# Substitutions in a minibinder against an ArsR family regulator

The target is an ArsR family transcriptional regulator from Pseudonocardiaceae, or possibly one domain of it, and the binder is a helical protein of 69 residues.

Target sequence: MDSGGHKRCVPLGQGMDPAEARRIAEIFKALSSPVRLELLRLLQLAPSGESCVCDLVDSVGLSQGTVSHHLRVLAEAGLVRGERRGTWGWYVAIPERLEEVGRLLGQPIGSM

Starting binder: DFDDFDFDFDEEDLEFLRKNPSMIELMEEGYEIFSKAEEKFKDSDLPELKKALKYIKRRLRRAYRAISS

Predicted structure:
């Protein structure tokens, strides 16, 4: 049964491509911050699937520069995607990547 | 490059945790998840991933201790 693991980029303990191992390690590093976990959760809960940076700033109560830094870390790990819409940055969680990470960790991201 | 993760679990992260104590439970859950992942990969030849997992657990534990005292 190929439950979404049809790629062989994540064989546990077996010949994982070094670039894929680095990508997975970057994902884990991105998830090691409580601020970044909350930002991901807020994006997953957003009704439209996306949020502007201003709303995220208001929700977490940190400076815009700090929130933007965390969002960049998440984007570099492939967990969110951002784009500029005029003055504001907008972000969306990438559901396929969150599902892939959940399989690696043995449970969904943001599950409580 | 995984020589050092951001060891600056800095004042902003700690301030966020102080304002959001419910995040403590999420951090405890994260520690359990990454401990299980560390066990899954313990016999693998993936040094970057092993270092990342060890380091992430240390970061989560330090954050928890910093706000629990």
């Amino acid at each position: 049964m190929d439950s979404g693991g049809h790629k062989r980029c994540v064989p546990l303990g077996q010949g994982m491509d070094p670039a894929e191992a680095r990508r997975i390690a970057e994902i884990f590093k991105a998830l090691s911050s409580p601020v970044r976990l909350e930002l991901l959760r807020l994006l997953q809960l957003a009704p439209s699937g996306e949020s502007c940076v201003c709303d995220l700033v208001d929700s977490v109560g940190l400076s815009q520069g700090t929130v933007s830094h965390h969002l960049r870390v998440l984007a570099e790990a492939g967990l969110v995607r951002g784009e500029r819409r005029g003055t504001w940055g907008w972000y969306v969680a990438i559901p396929e990547r969150l599902e892939e990470v959940g399989r690696l960790l043995g449970q969904p991201i943001g599950s409580m | 490059d995984f020589d050092d993760f951001d060891f600056d679990f800095d004042e902003e992260d700690l301030e966020f945790l102080r304002k959001n104590p419910s995040m403590i439970e999420l951090m405890e859950e994260g520690y359990e998840i990454f401990s299980k992942a560390e066990e899954k990969f313990k016999d693998s030849d993936l040094p970057e991933l092993k270092k990342a997992l060890k380091y992430i657990k240390r970061r989560l534990r330090r954050a928890y201790r910093a706000i629990s005292s």

The site is largely helical and nonpolar, taking in the target's Phe28, Pro34, Leu37 and Leu105, with polar residues such as Ser32 and Glu38 among them. All structures and binding outcomes here come from computational prediction, and none is measured experimentally. Each step is compared with the reference, the best design so far, which changes only when a variant surpasses it.

## 1. K40F

Binder Lys40, in helix 3, lies against target Leu12 and hydrogen-bonds to the backbone of Leu104. Swapping in K40F is predicted to leave a far weaker binder. No reliable pose emerges, perhaps because a rigid ring can supply neither the flexibility nor the hydrogen bond of lysine.

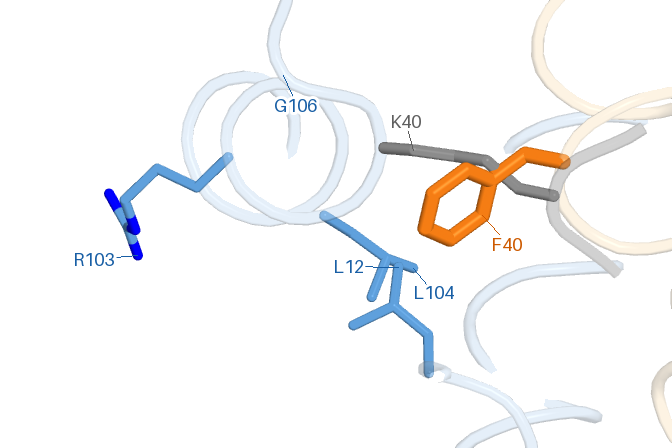
K40F beside target Leu12 and Leu104, with the old side chain in gray, the new one in orange and target residues in blue. The close-ups each come from a single predicted structure, whose polar contacts are dashed; only those that persist from model to model count as bonds in the text.

## 2. D1E+L46V

Binder Asp1 grazes target Lys29, while the loop residue Leu46 rests on target Met16. What is modeled is D1E+L46V, and it appears to leave binding essentially unaffected. Glu1 finds no lasting partner, Val46 meets target Ala21, and binder Ile33 gains target Met112. One nonpolar contact may simply replace another.

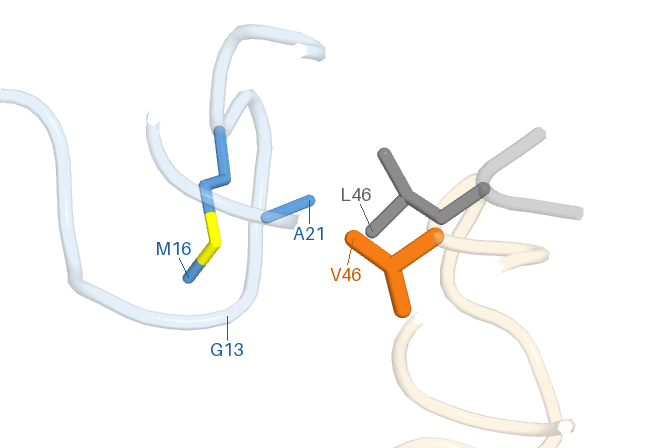
L46V with target Gly13, Met16 and Ala21.

## 3. E25Q

Binder Glu25, in helix 3, only brushes target Met112. E25Q has a neutral influence on predicted binding. The glutamine makes no persistent contact, suggesting that this peripheral charge matters little.

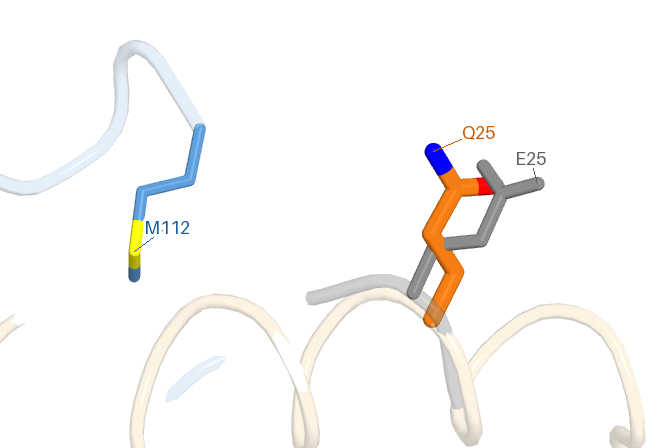
E25Q near target Met112.

## 4. F5L

Here F5L is examined in helix 1, where binder Phe5 has no stable contact with the target. Computed binding is about the same. Leucine makes none either, so the interface probably has little to lose.

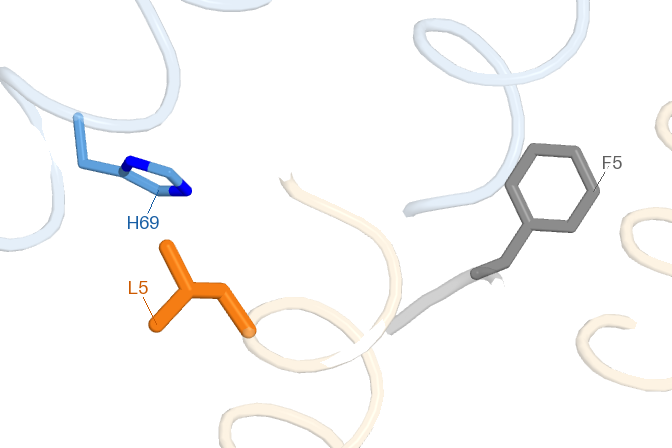
F5L near target His69, with the old binder laid onto the new pose.

## 5. K40W

K40W replaces the binder lysine that touches target Leu12 and the Leu104 backbone. Relative to the reference, predicted binding deteriorates, and the pose is uncertain. Tryptophan can donate a hydrogen bond, but like phenylalanine it may be too broad and rigid here.

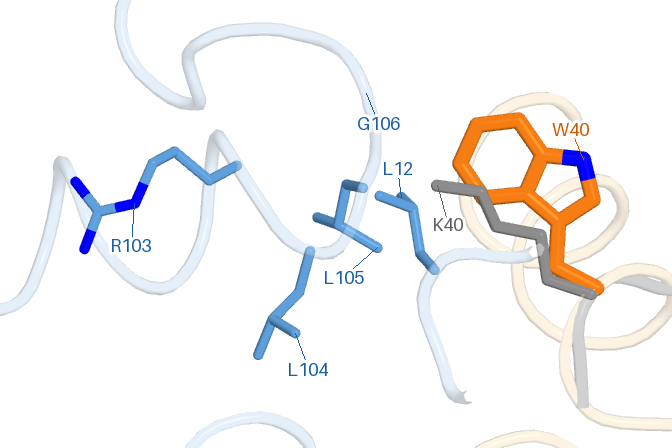
K40W with target Leu12, Leu104 and Leu105.

## 6. L26F+L60N

Binder Leu26, in helix 3, contacts target Leu37 and Met112, and Leu60, in helix 4, skims target Ser32. Swapping in L26F+L60N is expected to weaken binding. The complex cannot be placed with confidence. Crowding at position 26 and lost nonpolar surface at 60 are both plausible, and their effects cannot be separated.

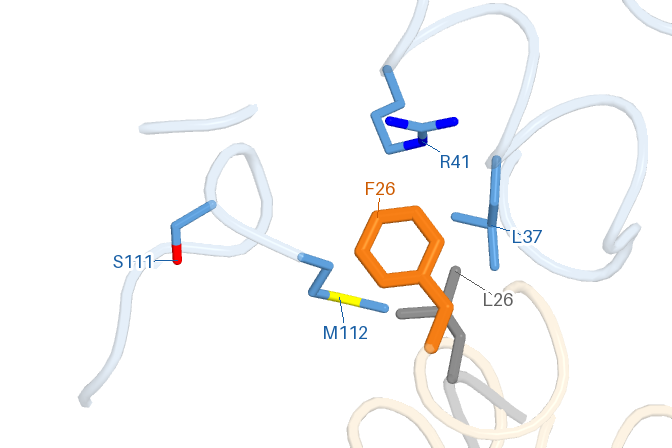
L26F with target Leu37, Arg41 and Met112.

## 7. L46M

L46M alters the binder loop residue that rests on target Met16. In the model it appears to impair binding, leaving no dependable pose. Since valine is tolerated alongside D1E, the loop may prefer a compact, branched side chain to a long, flexible one.

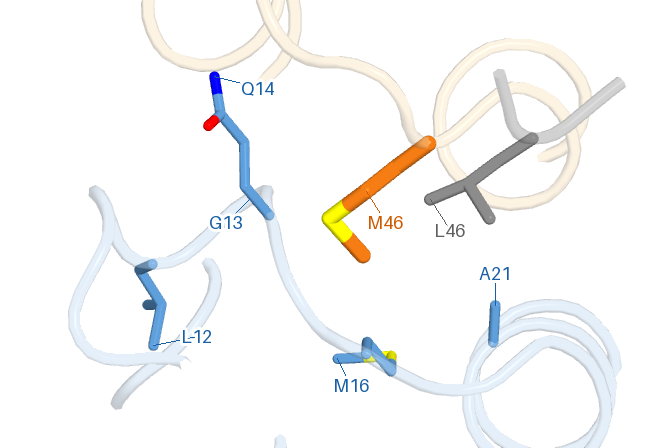
L46M with target Leu12, Met16 and Ala21.

## 8. D13W+S44L

Binder Asp13, in helix 2, lightly touches target Ser33, Val35 and His70, and the loop residue Ser44 grazes target Gly13. D13W+S44L disfavors predicted binding. The pose is unresolved. Both substitutions put nonpolar bulk in place of small polar groups, and either could be responsible.

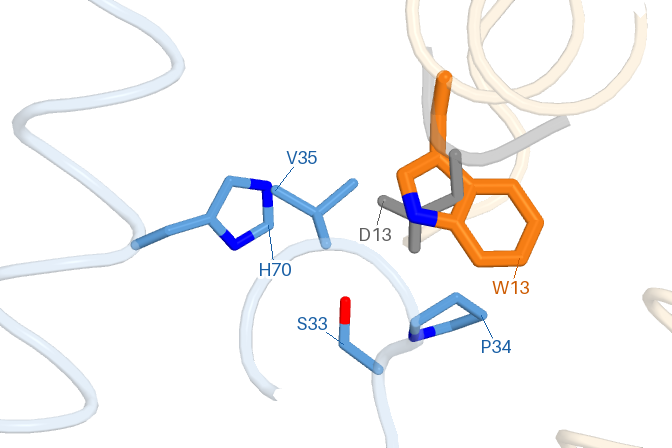
D13W with target Ser33, Pro34, Val35 and His70.

## 9. G30S+F34V

Here G30S+F34V is examined in helix 3, where binder Gly30 has no steady partner and Phe34 lies on target Phe28 and Leu105. Computed binding is enhanced, and this design becomes the reference.

Ser30 hydrogen-bonds to the backbone of target Leu31 and sits against Ser32. Val34 hardly reaches target Phe28, which binder Ile33 and Ala37 now cover. Binder Lys36 gains target Gln107, while Ile33 leaves target Leu105 and Gln107 and Lys40 loses its backbone hydrogen bond. Removing the ring may let the helix reseat while serine anchors it, although neither substitution can be credited alone.

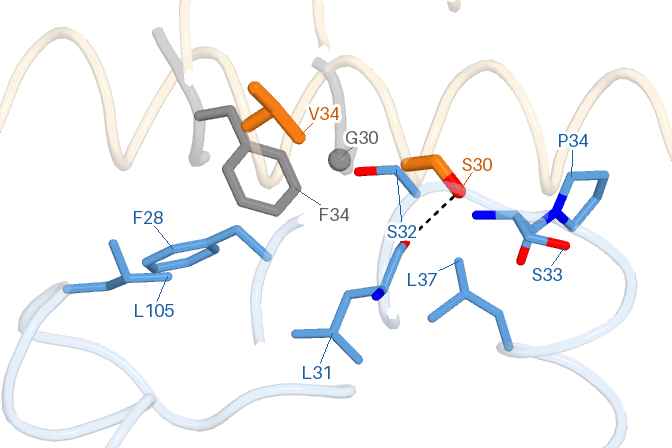
G30S+F34V with target Phe28, Leu31, Ser32 and Leu105.

## 10. F16Y

F16Y adds a hydroxyl to the helix 2 ring that contacts target Val35, Val60 and Leu62. Relative to the reference, predicted binding persists roughly unchanged, and the substitution is not kept. Tyrosine retains these partners, while binder Phe41 loses target Leu104. The hydroxyl apparently finds nothing to bond with on the target in this pose.

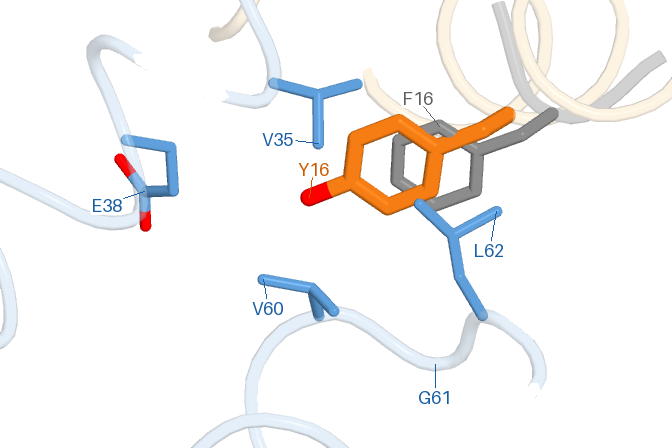
F16Y with target Val35, Val60 and Leu62.

## 11. I56N

Binder Ile56, in helix 4, lies against target Phe28 and Lys29. Swapping in I56N is predicted to give a stronger binder, which becomes the reference. Asn56 keeps target Lys29 and trades Phe28 for Ser32, and binder Phe41 moves from target Leu104 to Leu12. An amide may suit the polar lysine and serine better than a hydrocarbon does, though no new hydrogen bond is evident.

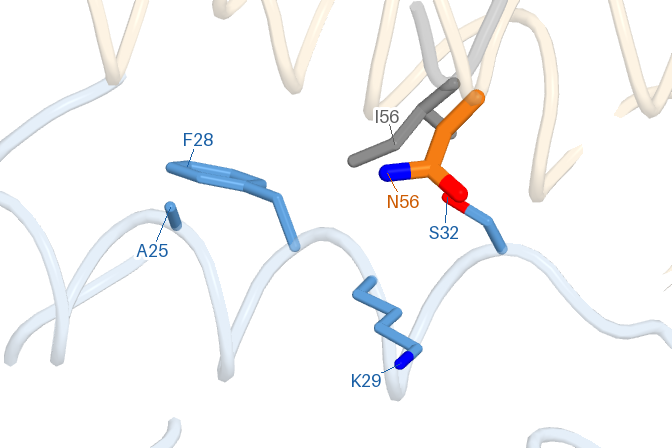
I56N with target Phe28, Lys29 and Ser32.

## 12. F5L

F5L is modeled on the current reference, where binder Phe5 just reaches target Lys29. It appears to leave binding unaffected. Leu5 has no lasting contact, so that glancing interaction seems dispensable.

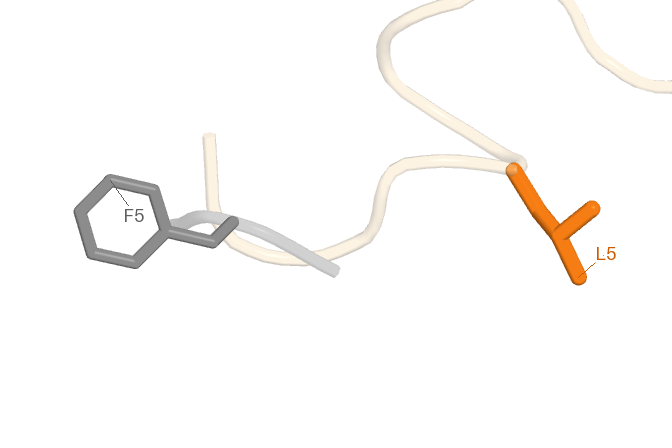
F5L with the old binder laid onto the new pose and no target residue close enough to draw.

## 13. L26V

Binder Leu26 now spans target Pro34, Leu37 and Glu38. L26V disfavors binding in the prediction. Valine retains only Leu37, and binder Ile33 loses its own contact with that target residue. The shorter side chain probably cannot fill this patch.

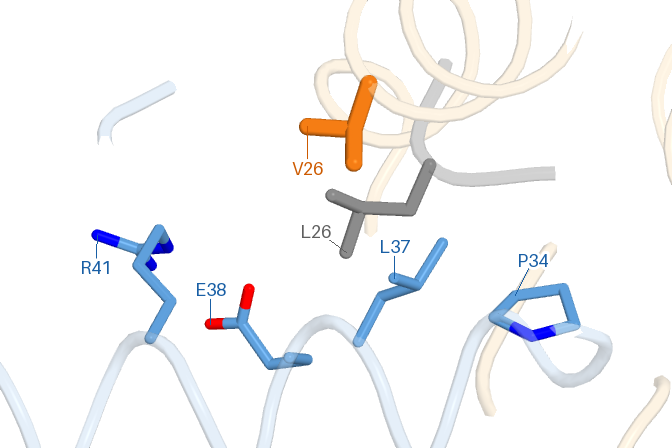
L26V with target Pro34, Leu37 and Glu38.

## 14. R59M

Here R59M is examined in helix 4, where binder Arg59 now only grazes target Ser32. Predicted binding is diminished. Met59 settles on Ser32, but the pose shifts. Binder Phe16, Ser30 and Val34 gain target Glu38, Leu37 and Phe28, respectively, while Leu26 loses target Pro34 and Glu38 and Glu29 loses target Leu37. As in step 13, the decline may reflect the loosened hold of position 26.

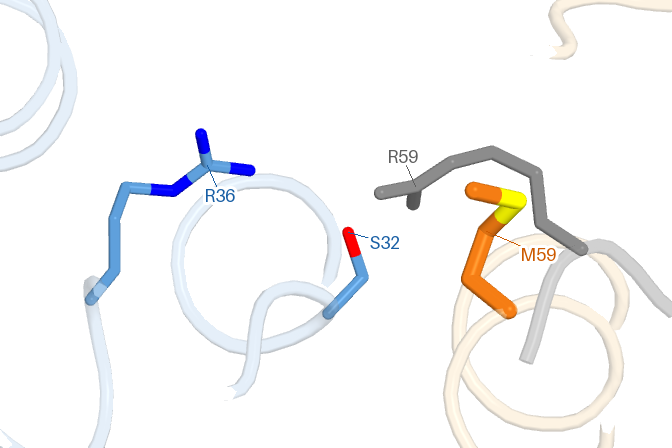
R59M with target Ser32 and Arg36.

## 15. A37Y+K40E

A37Y+K40E changes helix 3, where binder Ala37 rests on target Phe28 and Lys40 now contacts target Leu105. Relative to the reference, computed binding deteriorates.

Tyr37 reaches target Leu12, Phe28 and Leu104, hydrogen-bonding to the Leu104 backbone. Glu40 meets target Pro11 and bonds to the backbone of Leu12 and Gly13. As the pose shifts, binder Asp13 bonds to target Ser33 and joins binder Phe16 on target Pro34. However, binder Leu26 and Glu29 lose the same partners as in step 14, which may outweigh these gains. Neither substitution can be blamed alone.

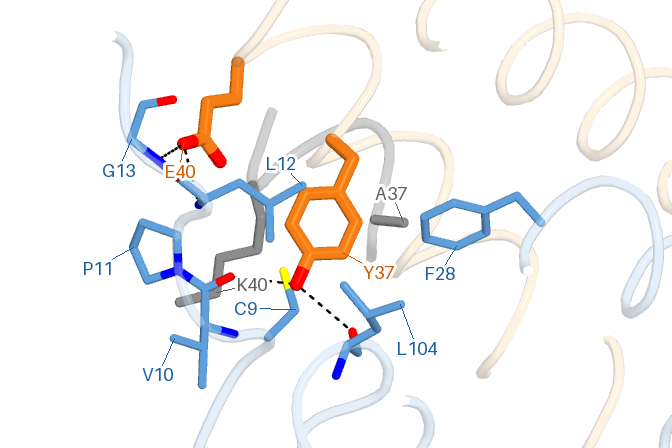
A37Y+K40E with target Pro11, Leu12, Gly13, Phe28 and Leu104.

## 16. E29D

Binder Glu29, in helix 3, leans on target Leu37. Swapping in E29D is expected to leave an about equally good binder. The shorter aspartate only brushes Leu37, and binder Phe9 gains target Ser33. Losing this contact alone therefore seems to cost little.

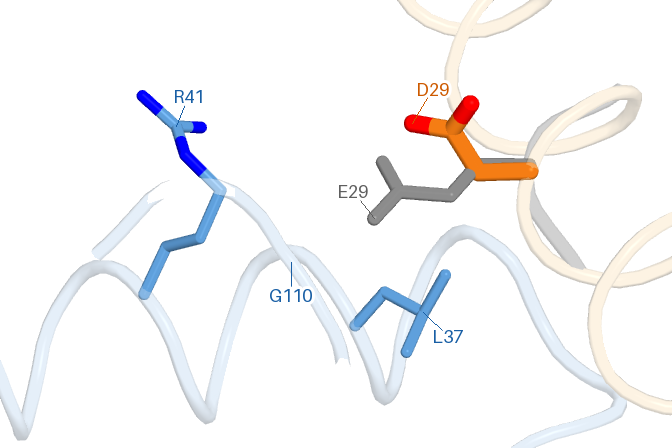
E29D with target Leu37 and Arg41.

## 17. F16Y

F16Y is modeled on the reference carrying I56N, with binder Phe16 still against target Val35, Val60 and Leu62. It appears to enhance binding and is kept. Tyr16 stays on Val35 and Leu62 and now hydrogen-bonds to the Val60 backbone. That bond, absent in step 10, probably explains the gain. I56N may subtly reposition the binder, but the contacts do not establish how.

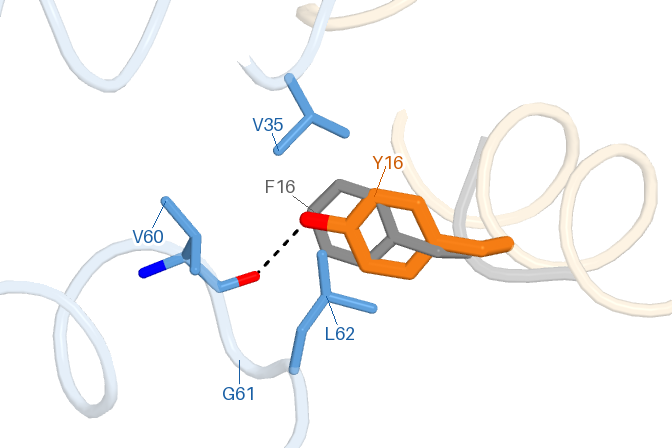
F16Y with target Val35, Val60, Gly61 and Leu62.

## The final design and what the target favors

The best design carries F16Y+G30S+F34V+I56N. Its interface is modeled with confidence, and its predicted binding is far better than that of the starting binder.

Final binder: DFDDFDFDFDEEDLEYLRKNPSMIELMEESYEIVSKAEEKFKDSDLPELKKALKYNKRRLRRAYRAISS

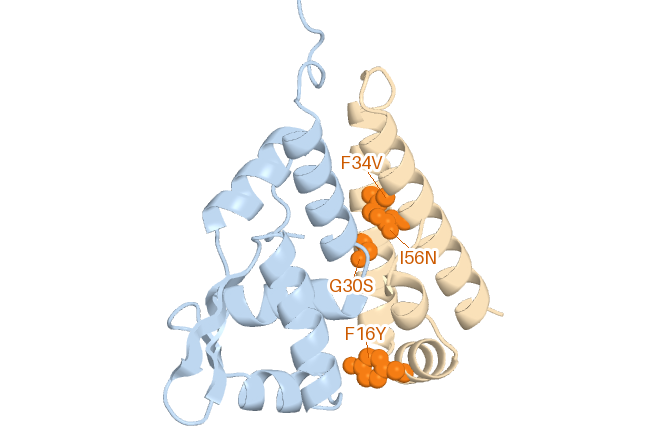
The final complex, with the target in pale blue, the binder in pale orange and side chains that differ from the start as orange spheres.

The predictions favor nonpolar cover over the target's Pro34 and Phe28. Binder Phe9, Leu17, Met23, Leu26 and Met27 surround Pro34, with leucine preferred to valine at 26. Binder Ile33, Ala37 and Leu53 cover Phe28, and Leu49 lies on target Ile24 and Ala25.

Polar groups are favored where they meet backbone or polar side chains. Binder Ser30, introduced together with the smaller Val34, bonds to the backbone of target Leu31 and Ser33. Binder Asn56 sits on target Ser32, Lys36 bonds to target Gln107, and Tyr16 bonds to the backbone of target Val60.

Binder positions 5, 25 and 29 tolerate the conservative substitutions tried. The predictions argue against aromatic rings at 40, methionine at 46 or 59, and the pairs L26F+L60N, D13W+S44L and A37Y+K40E. They also disfavor new contacts that come at the cost of drawing binder Leu26 away from the target's Pro34 and Glu38.